The target is the antitermination protein NusB from an unclassified Chloroflexota bacterium, possibly just one domain of it: MGKTLRNPGRVKFQATIIDAGSGGAYVEFPFNTEELFSTTGRVPVRVSFEGVPYRGSMVRMGSERHILIVLKEIRAKIQKTFGDEIEIVVELDEQPREIVLADDIQEELEKNAIAQAAFLKLAYSHQREYVLWIEAAKKDETRRRRIEKMITKLLNADT

The starting design was a 64-residue minibinder: SLEELKERLRDRFDFLYDRALNNEVPFSRLRKVFEAIKKVLDPEDVAVFKKAYDYVKREVEKRQ

Backbone model:
Amino acid sequence: MGKTLRNPGRVKFQATIIDAGSGGAYVEFPFNTEELFSTTGRVPVRVSFEGVPYRGSMVRMGSERHILIVLKEIRAKIQKTFGDEIEIVVELDEQPREIVLADDIQEELEKNAIAQAAFLKLAYSHQREYVLWIEAAKKDETRRRRIEKMITKLLNADT
Amino acid sequence: SLEELKERLRDRFDFLYDRALNNEVPFSRLRKVFEAIKKVLDPEDVAVFKKAYDYVKREVEKRQ
Repeated sequence: MGKTLRNPGRVKFQATIIDAGSGGAYVEFPFNTEELFSTTGRVPVRVSFEGVPYRGSMVRMGSERHILIVLKEIRAKIQKTFGDEIEIVVELDEQPREIVLADDIQEELEKNAIAQAAFLKLAYSHQREYVLWIEAAKKDETRRRRIEKMITKLLNADT
Repeated sequence: SLEELKERLRDRFDFLYDRALNNEVPFSRLRKVFEAIKKVLDPEDVAVFKKAYDYVKREVEKRQ
């Protein structure tokens, strides 16, 4: 069972756009994520940068504070750059729409319409269990066998 | 579309980030996604993902 993140509601703050080097931009999240979200790890979020929506994650990169990328496209839309202070609203993204599949997993499911349909009917937590199990394989042959086993199990369950 | 691909690559990177950091998946999984990110995302945005990638790489190397 994975940990349940705490949902603190809408978190509004101002932060300065920081130059990550080579033109990359981010902001620091100024609050304690352990207190707000019950984690020091990745926080999946929906964000508003001065009204422009973004969906992504906040992570620490060895620093004390989480960071949040400000995409080049977003900076252009809000017409702000390094050193500018911007208004940000962050919300926990509690319901990811779809699990993101590696190409080989997606290709094998697409080859078998019955298995693909069965996979899509699974609750997100079950989809995630399959994907993590496959991704955890260290050897490529083990990975291929796990993909094949998933397909077989999905075909057997769809009857 | 290109915008959907960029979003998928970012989401895949984020999904693997903690798991590679916590030894739940091999680092090579994150490396493959980062190689795709370098080819697809705007170079400025790659720089931010590179900082995150390099951090995980250093942490994984400490375990070795």

The binder's first helix lay across the target's strand residues Arg55, Ser57 and Val59, reaching the Arg42 loop and Leu132. Its second helix approached the target's Glu135 and Arg143, while its third covered Ile69, Leu71, Met61 and the turn around Gly24. All structures here were computed, so every effect on binding is a prediction rather than a measurement.

## Trial 1: Positions 15, 18 and 48

The binder received tyrosine in place of Phe15, arginine in place of Asp18 and isoleucine in place of Val48. On the target, Phe15 had touched Ile99, Val131 and Leu132, Asp18 had hydrogen-bonded to the Arg42 backbone, and Val48 had rested on Gly24, Ala25 and Ile69.

The design ranked lower than the start. Tyr15 lay against the target's Arg128, Arg18 bonded to Thr40, and Ile48 reached additionally to Ala20 and Tyr26. Bringing a positive charge near the target's Arg42 may have hurt, but the edits were not separated.

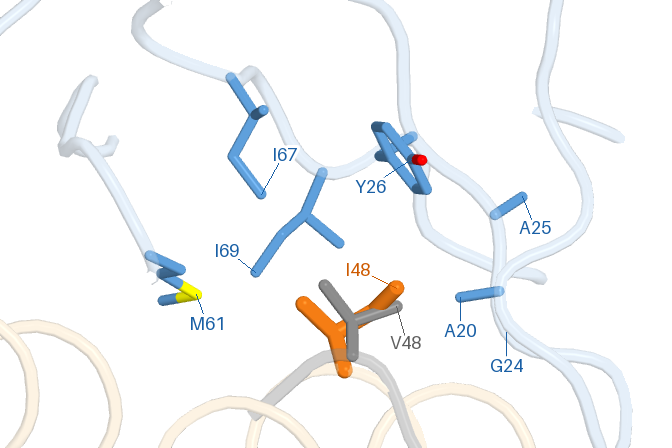
Isoleucine (orange) in place of Val48 (gray), with target residues in blue, including Gly24, Ala25 and Ile69. The close-ups each come from a single predicted structure, whose polar contacts are dashed; the text follows the consensus of the predictions, so the two can differ.

## Trial 2: Position 10

Glutamine went in place of the binder's Arg10, which had leaned on the target's Leu71. The modelled interface deteriorated. Gln10 only grazed the target's Tyr54 and Leu71, suggesting that arginine's longer side chain covered the leucine better.

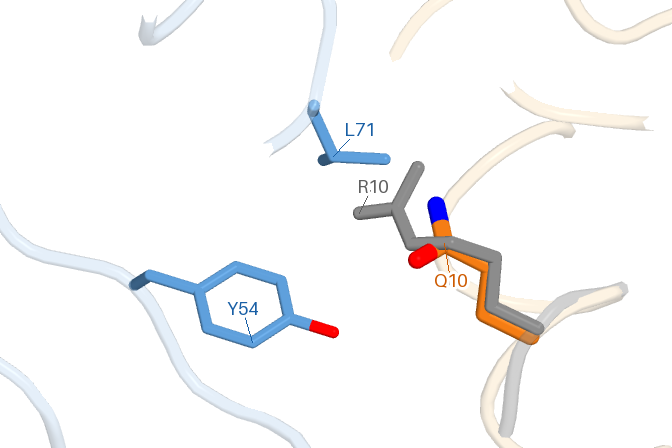
Glutamine in place of Arg10, with the target's Tyr54 and Leu71.

## Trial 3: Position 3

Next came alanine in place of the binder's Glu3, whose negative charge sat near the target's Glu73. The ranking hardly moved. Ala3 made no lasting contact, and the like charges had probably cost little at this edge of the site.

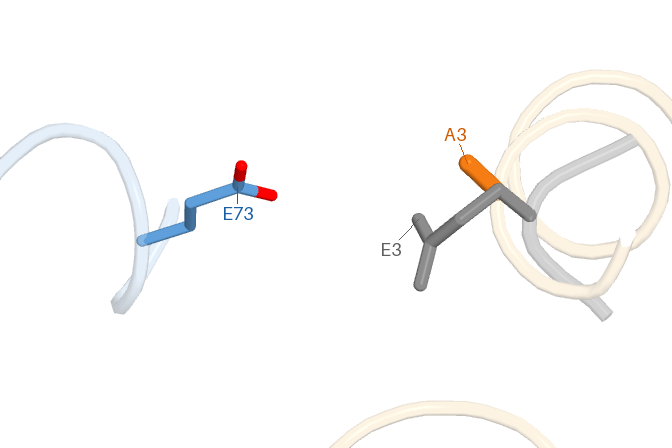
Alanine in place of Glu3, with the target's Glu73.

## Trial 4: Position 11

This trial put glutamate in place of the binder's Asp11, which touched the target's Val100. The modelled interface held level. Glu11 kept both the charge and the contact, so there seemed to be room for a longer acid.

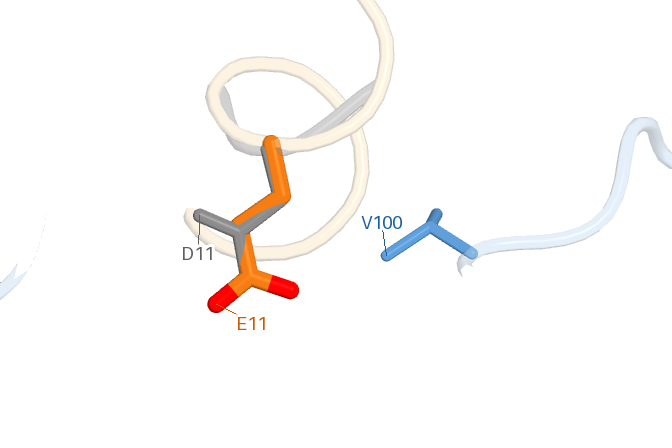
Glutamate in place of Asp11, with the target's Val100.

## Trial 5: Positions 11, 15 and 45

The binder took isoleucine in place of Asp11, alanine in place of Phe15 and glutamate in place of Asp45. The first two had touched the target's Val100 and the hydrophobic patch around Leu132, respectively. Asp45 had sat against Leu71 and hydrogen-bonded to the Lys72 backbone.

The design ranked far lower, and the binder could not be placed reliably. Losing hydrophobic bulk or disturbing a backbone hydrogen bond could have contributed, but there were no trustworthy contacts to check.

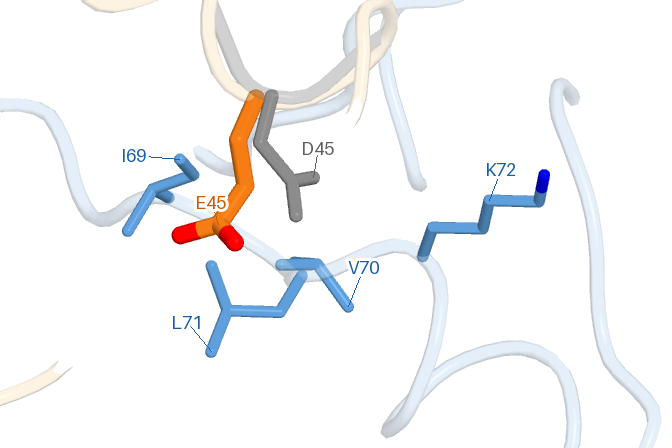
Glutamate in place of Asp45, laid onto the earlier design's pose, with the target's Ile69 to Lys72.

## Trial 6: Position 36

The edit was lysine in place of Ala36, a second-helix binder residue with no consistent target contact. The modelled interface improved, making this the best design so far. Lys36 formed a salt bridge with the target's Asp103, probably because its long, positive side chain spanned a gap that alanine could not. It was carried forward.

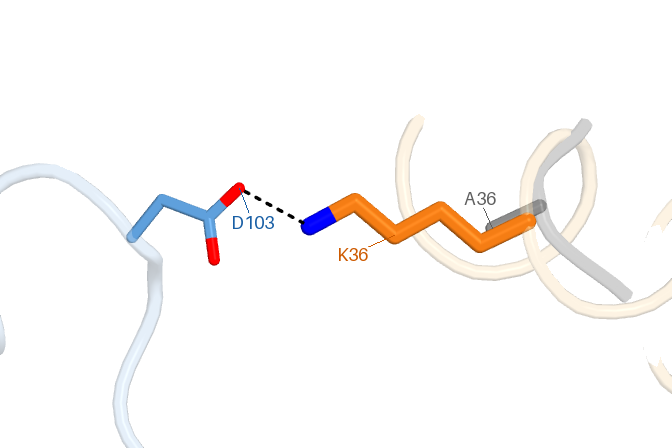
Lysine in place of Ala36, with the target's Asp103.

## Trial 7: Position 18

Tryptophan was tried in place of the binder's Asp18, which lay against the target's Arg42 and hydrogen-bonded to its backbone. This ranked lower than the best design so far. Trp18 rested on the target's Gly41 without that bond. A bulky ring was apparently a poor substitute for a small acid that could accept a backbone hydrogen bond.

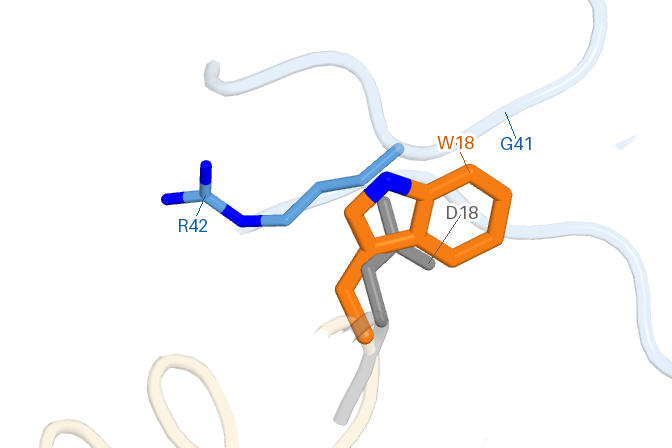
Tryptophan in place of Asp18, with the target's Gly41 and Arg42.

## Trial 8: Position 48

Here alanine went in place of the binder's Val48, which nestled against the target's Gly24, Ala25 and Ile69. The modelled interface deteriorated. Ala48 reached only Ile69, and the binder's Lys51 lost touch with the target's Ala20. The smaller side chain likely left this hydrophobic spot underfilled.

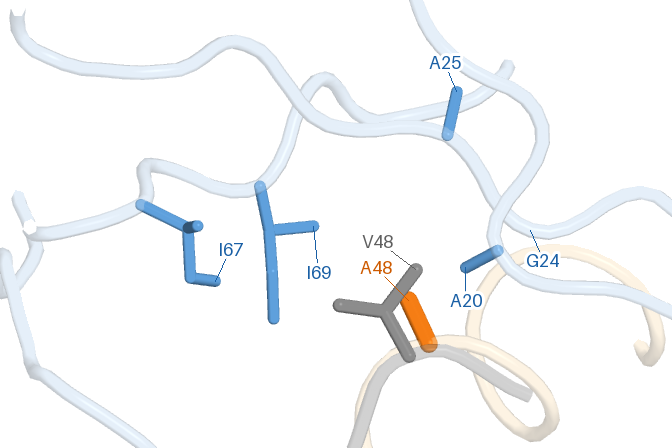
Alanine in place of Val48, with target residues including Gly24, Ala25 and Ile69.

## Trial 9: Position 29

The binder received valine in place of Arg29, which formed a salt bridge with the target's Glu135 but also pressed against the like-charged Arg143. The ranking was essentially unchanged. Val29 scarcely reached either residue, so the lost attraction and the relieved repulsion may have cancelled.

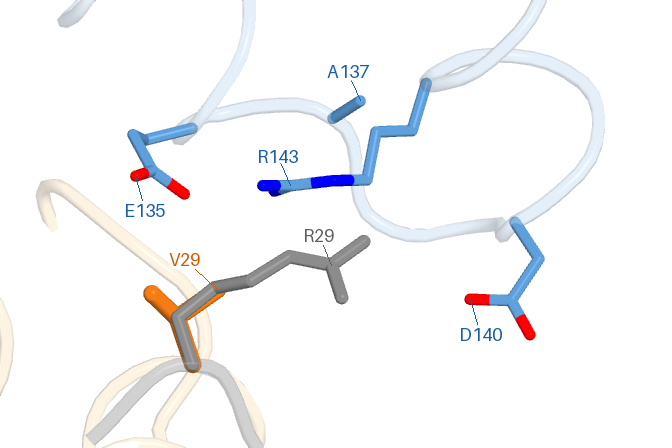
Valine in place of Arg29, with target residues including Glu135 and Arg143.

## Trial 10: Positions 10, 36 and 45

This trial combined serine in place of Arg10, arginine in place of Lys36 and glutamate in place of Asp45. The binder's Arg10 and Asp45 had both touched the target's Leu71, Asp45 had bonded to the Lys72 backbone, and Lys36 had paired with Asp103.

The modelled interface deteriorated sharply, leaving no dependable binding pose. Position 36 stayed positive, so suspicion fell more on the two edits beside the target's Leu71, though neither was isolated.

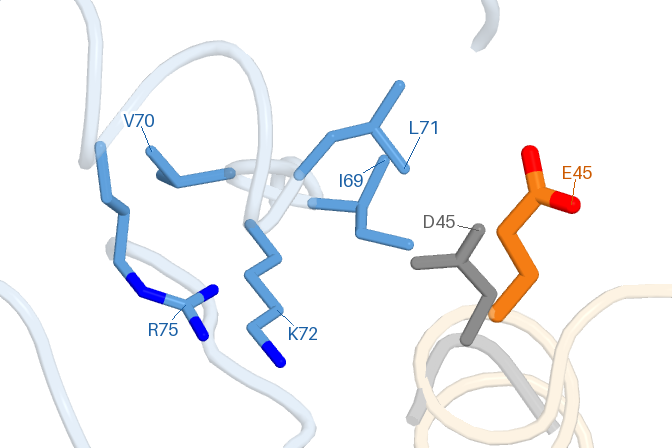
Glutamate in place of Asp45, with the target's Ile69 to Lys72 and Arg75.

## Trial 11: Positions 10 and 45

Glutamate went in place of the binder's Arg10, and alanine in place of Asp45. Both original residues touched the target's Leu71, and Asp45 also held the Lys72 backbone.

The design ranked far lower, again without a reliable placement. Every variant that changed Asp45 had fared this way, hinting that its short carboxylate was an anchor, although it was never edited alone.

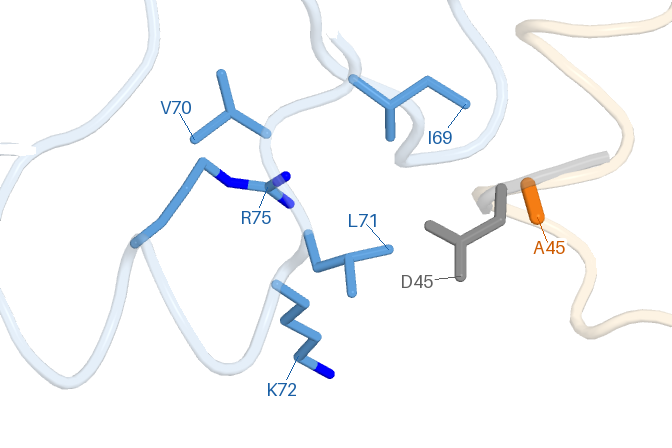
Alanine in place of Asp45, with the target's Ile69 to Lys72 and Arg75.

## Trial 12: Positions 7 and 44

The binder took glutamine in place of Glu7 and alanine in place of Glu44. In the best design so far, Glu7 had no persistent contact, while Glu44 touched the target's Gly23 and formed a salt bridge with Lys72.

The modelled interface improved, and both edits were kept. Gln7 lay against the target's Arg55 and hydrogen-bonded to its backbone, while Ala44 still touched Gly23. The binder's Arg8 and Asp11 gained salt bridges to the target's Asp103 and Arg55, respectively, though some bonds elsewhere disappeared. An amide may suit the strand's backbone, and alanine the close approach to the turn, but neither edit could be credited alone.

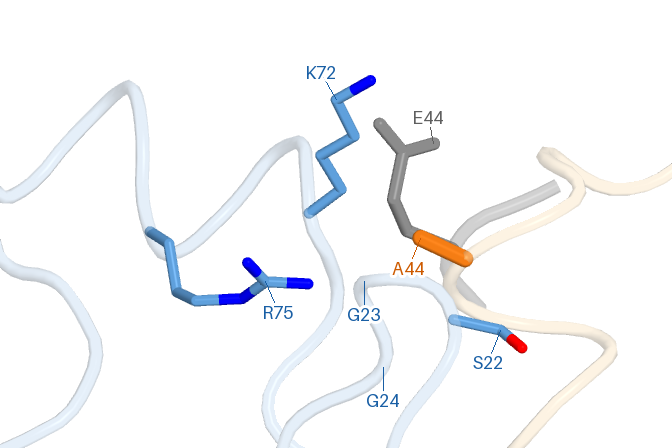
Alanine in place of Glu44, with the target's Ser22 to Gly24, Lys72 and Arg75.

## Trial 13: Positions 14, 24 and 52

The edits were leucine in place of Asp14, lysine in place of Glu24 and leucine in place of Ala52. The binder's Asp14 had hydrogen bonds to the target's Ser57 and Arg42, while Glu24 only brushed Ala136 and Ala52 only brushed Met61.

This design ranked higher, and all three edits were carried forward. Leu14 settled against the target's Ser57 and Val59, Leu52 made fuller contact with Met61, and Lys24 stayed marginal. Covering that hydrophobic surface plausibly outweighed the lost hydrogen bonds, though the leucines were not tested separately.

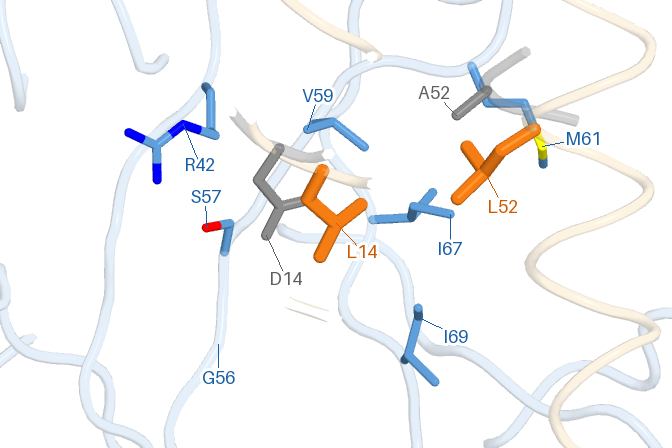
Leucines in place of Asp14 and Ala52, with target residues including Ser57, Val59 and Met61.

## Trial 14: Position 15

Tyrosine was tried in place of the binder's Phe15, which by now touched only the target's Leu132. The modelled interface neither improved nor deteriorated. Tyr15 lay against the target's Arg42 instead, apparently trading one contact for another of similar worth.

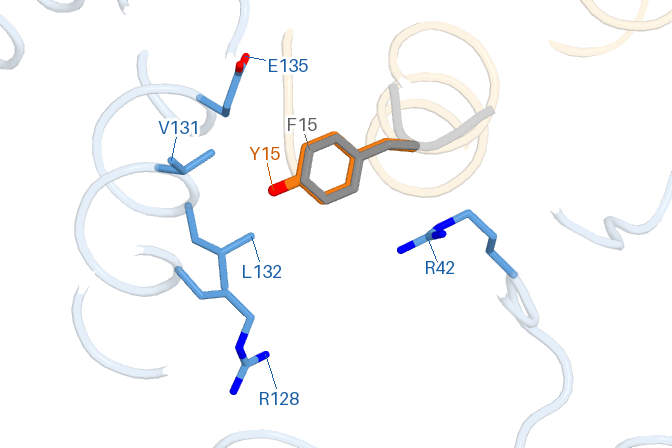
Tyrosine in place of Phe15, with target residues including Arg42 and Leu132.

## Trial 15: Positions 15 and 24

The binder received leucine in place of Phe15, which touched the target's Leu132, and glutamate in place of Lys24, which skimmed Ala136. It ranked about level with the best design so far. Leu15 met the target's Arg42, and Glu24 made no lasting contact. Position 15 seemed not to need a ring, and the result suggested that Lys24 had added little in trial 13.

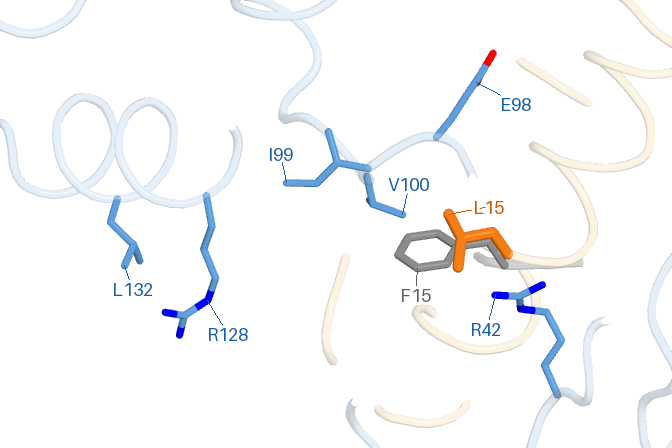
Leucine in place of Phe15, with target residues including Arg42 and Leu132.

## Trial 16: Positions 10, 18 and 21

This trial put glutamate in place of Arg10, glutamate in place of Asp18 and methionine in place of Leu21. These binder residues had, respectively, touched the target's Leu71, held the Gly41–Arg42 loop and grazed Arg60.

The design ranked lower. Glu18 preserved the loop contacts, including the backbone hydrogen bond, while Met21 had no regular partner and Glu10 scarcely reached the target's Tyr54 and Leu71. That echoed trial 2, making position 10 a likely but unproven cause.

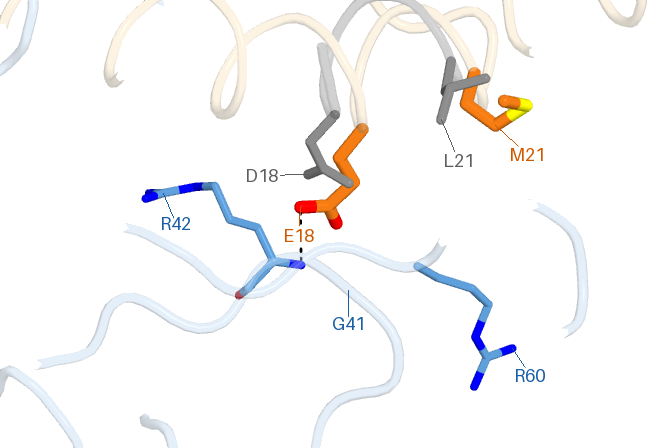
Glutamate in place of Asp18 and methionine in place of Leu21, with the target's Gly41, Arg42 and Arg60.

## What this target wants

The best design overall came from trial 13 and ranked far higher than the start, with a confidently predicted interface. It carried Gln7, Leu14, Lys24, Lys36, Ala44 and Leu52: SLEELKQRLRDRFLFLYDRALNNKVPFSRLRKVFEKIKKVLDPADVAVFKKLYDYVKREVEKRQ

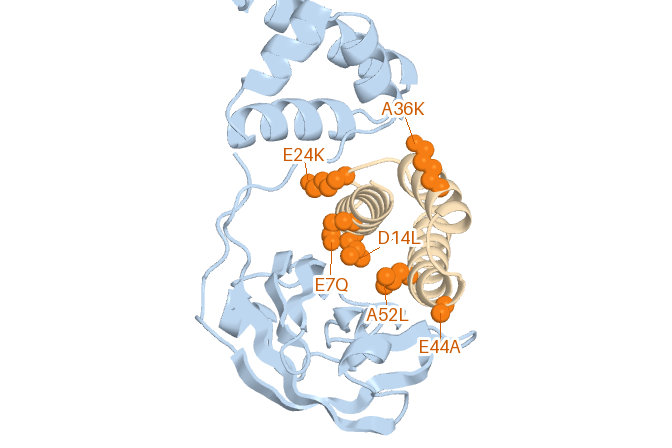
The final complex, with the target pale blue, the binder pale orange and side chains that differ from the start as orange spheres.

The predictions favor hydrophobic cover over the target's Val59, Met61 and Ile69, supplied by the binder's Leu14, Leu52 and Val48. Around it, they favor Arg10 against the target's Leu71, a short acid at 45 for the Lys72 backbone, an acid at 18 for the Arg42 backbone, and lysine at 36 for Asp103. Glutamine at 7 and alanine at 44 were favored as a pair. Support is firmest at binder positions 10, 18, 36 and 48, where single edits changed the ranking.

The substitutions tried at 3, 24 and 29 made little difference, as did glutamate at 11 and tyrosine or leucine at 15. The predictions argue against shortening Arg10, shrinking Val48 or putting a bulky ring at 18, and they call for particular caution in changing Asp45.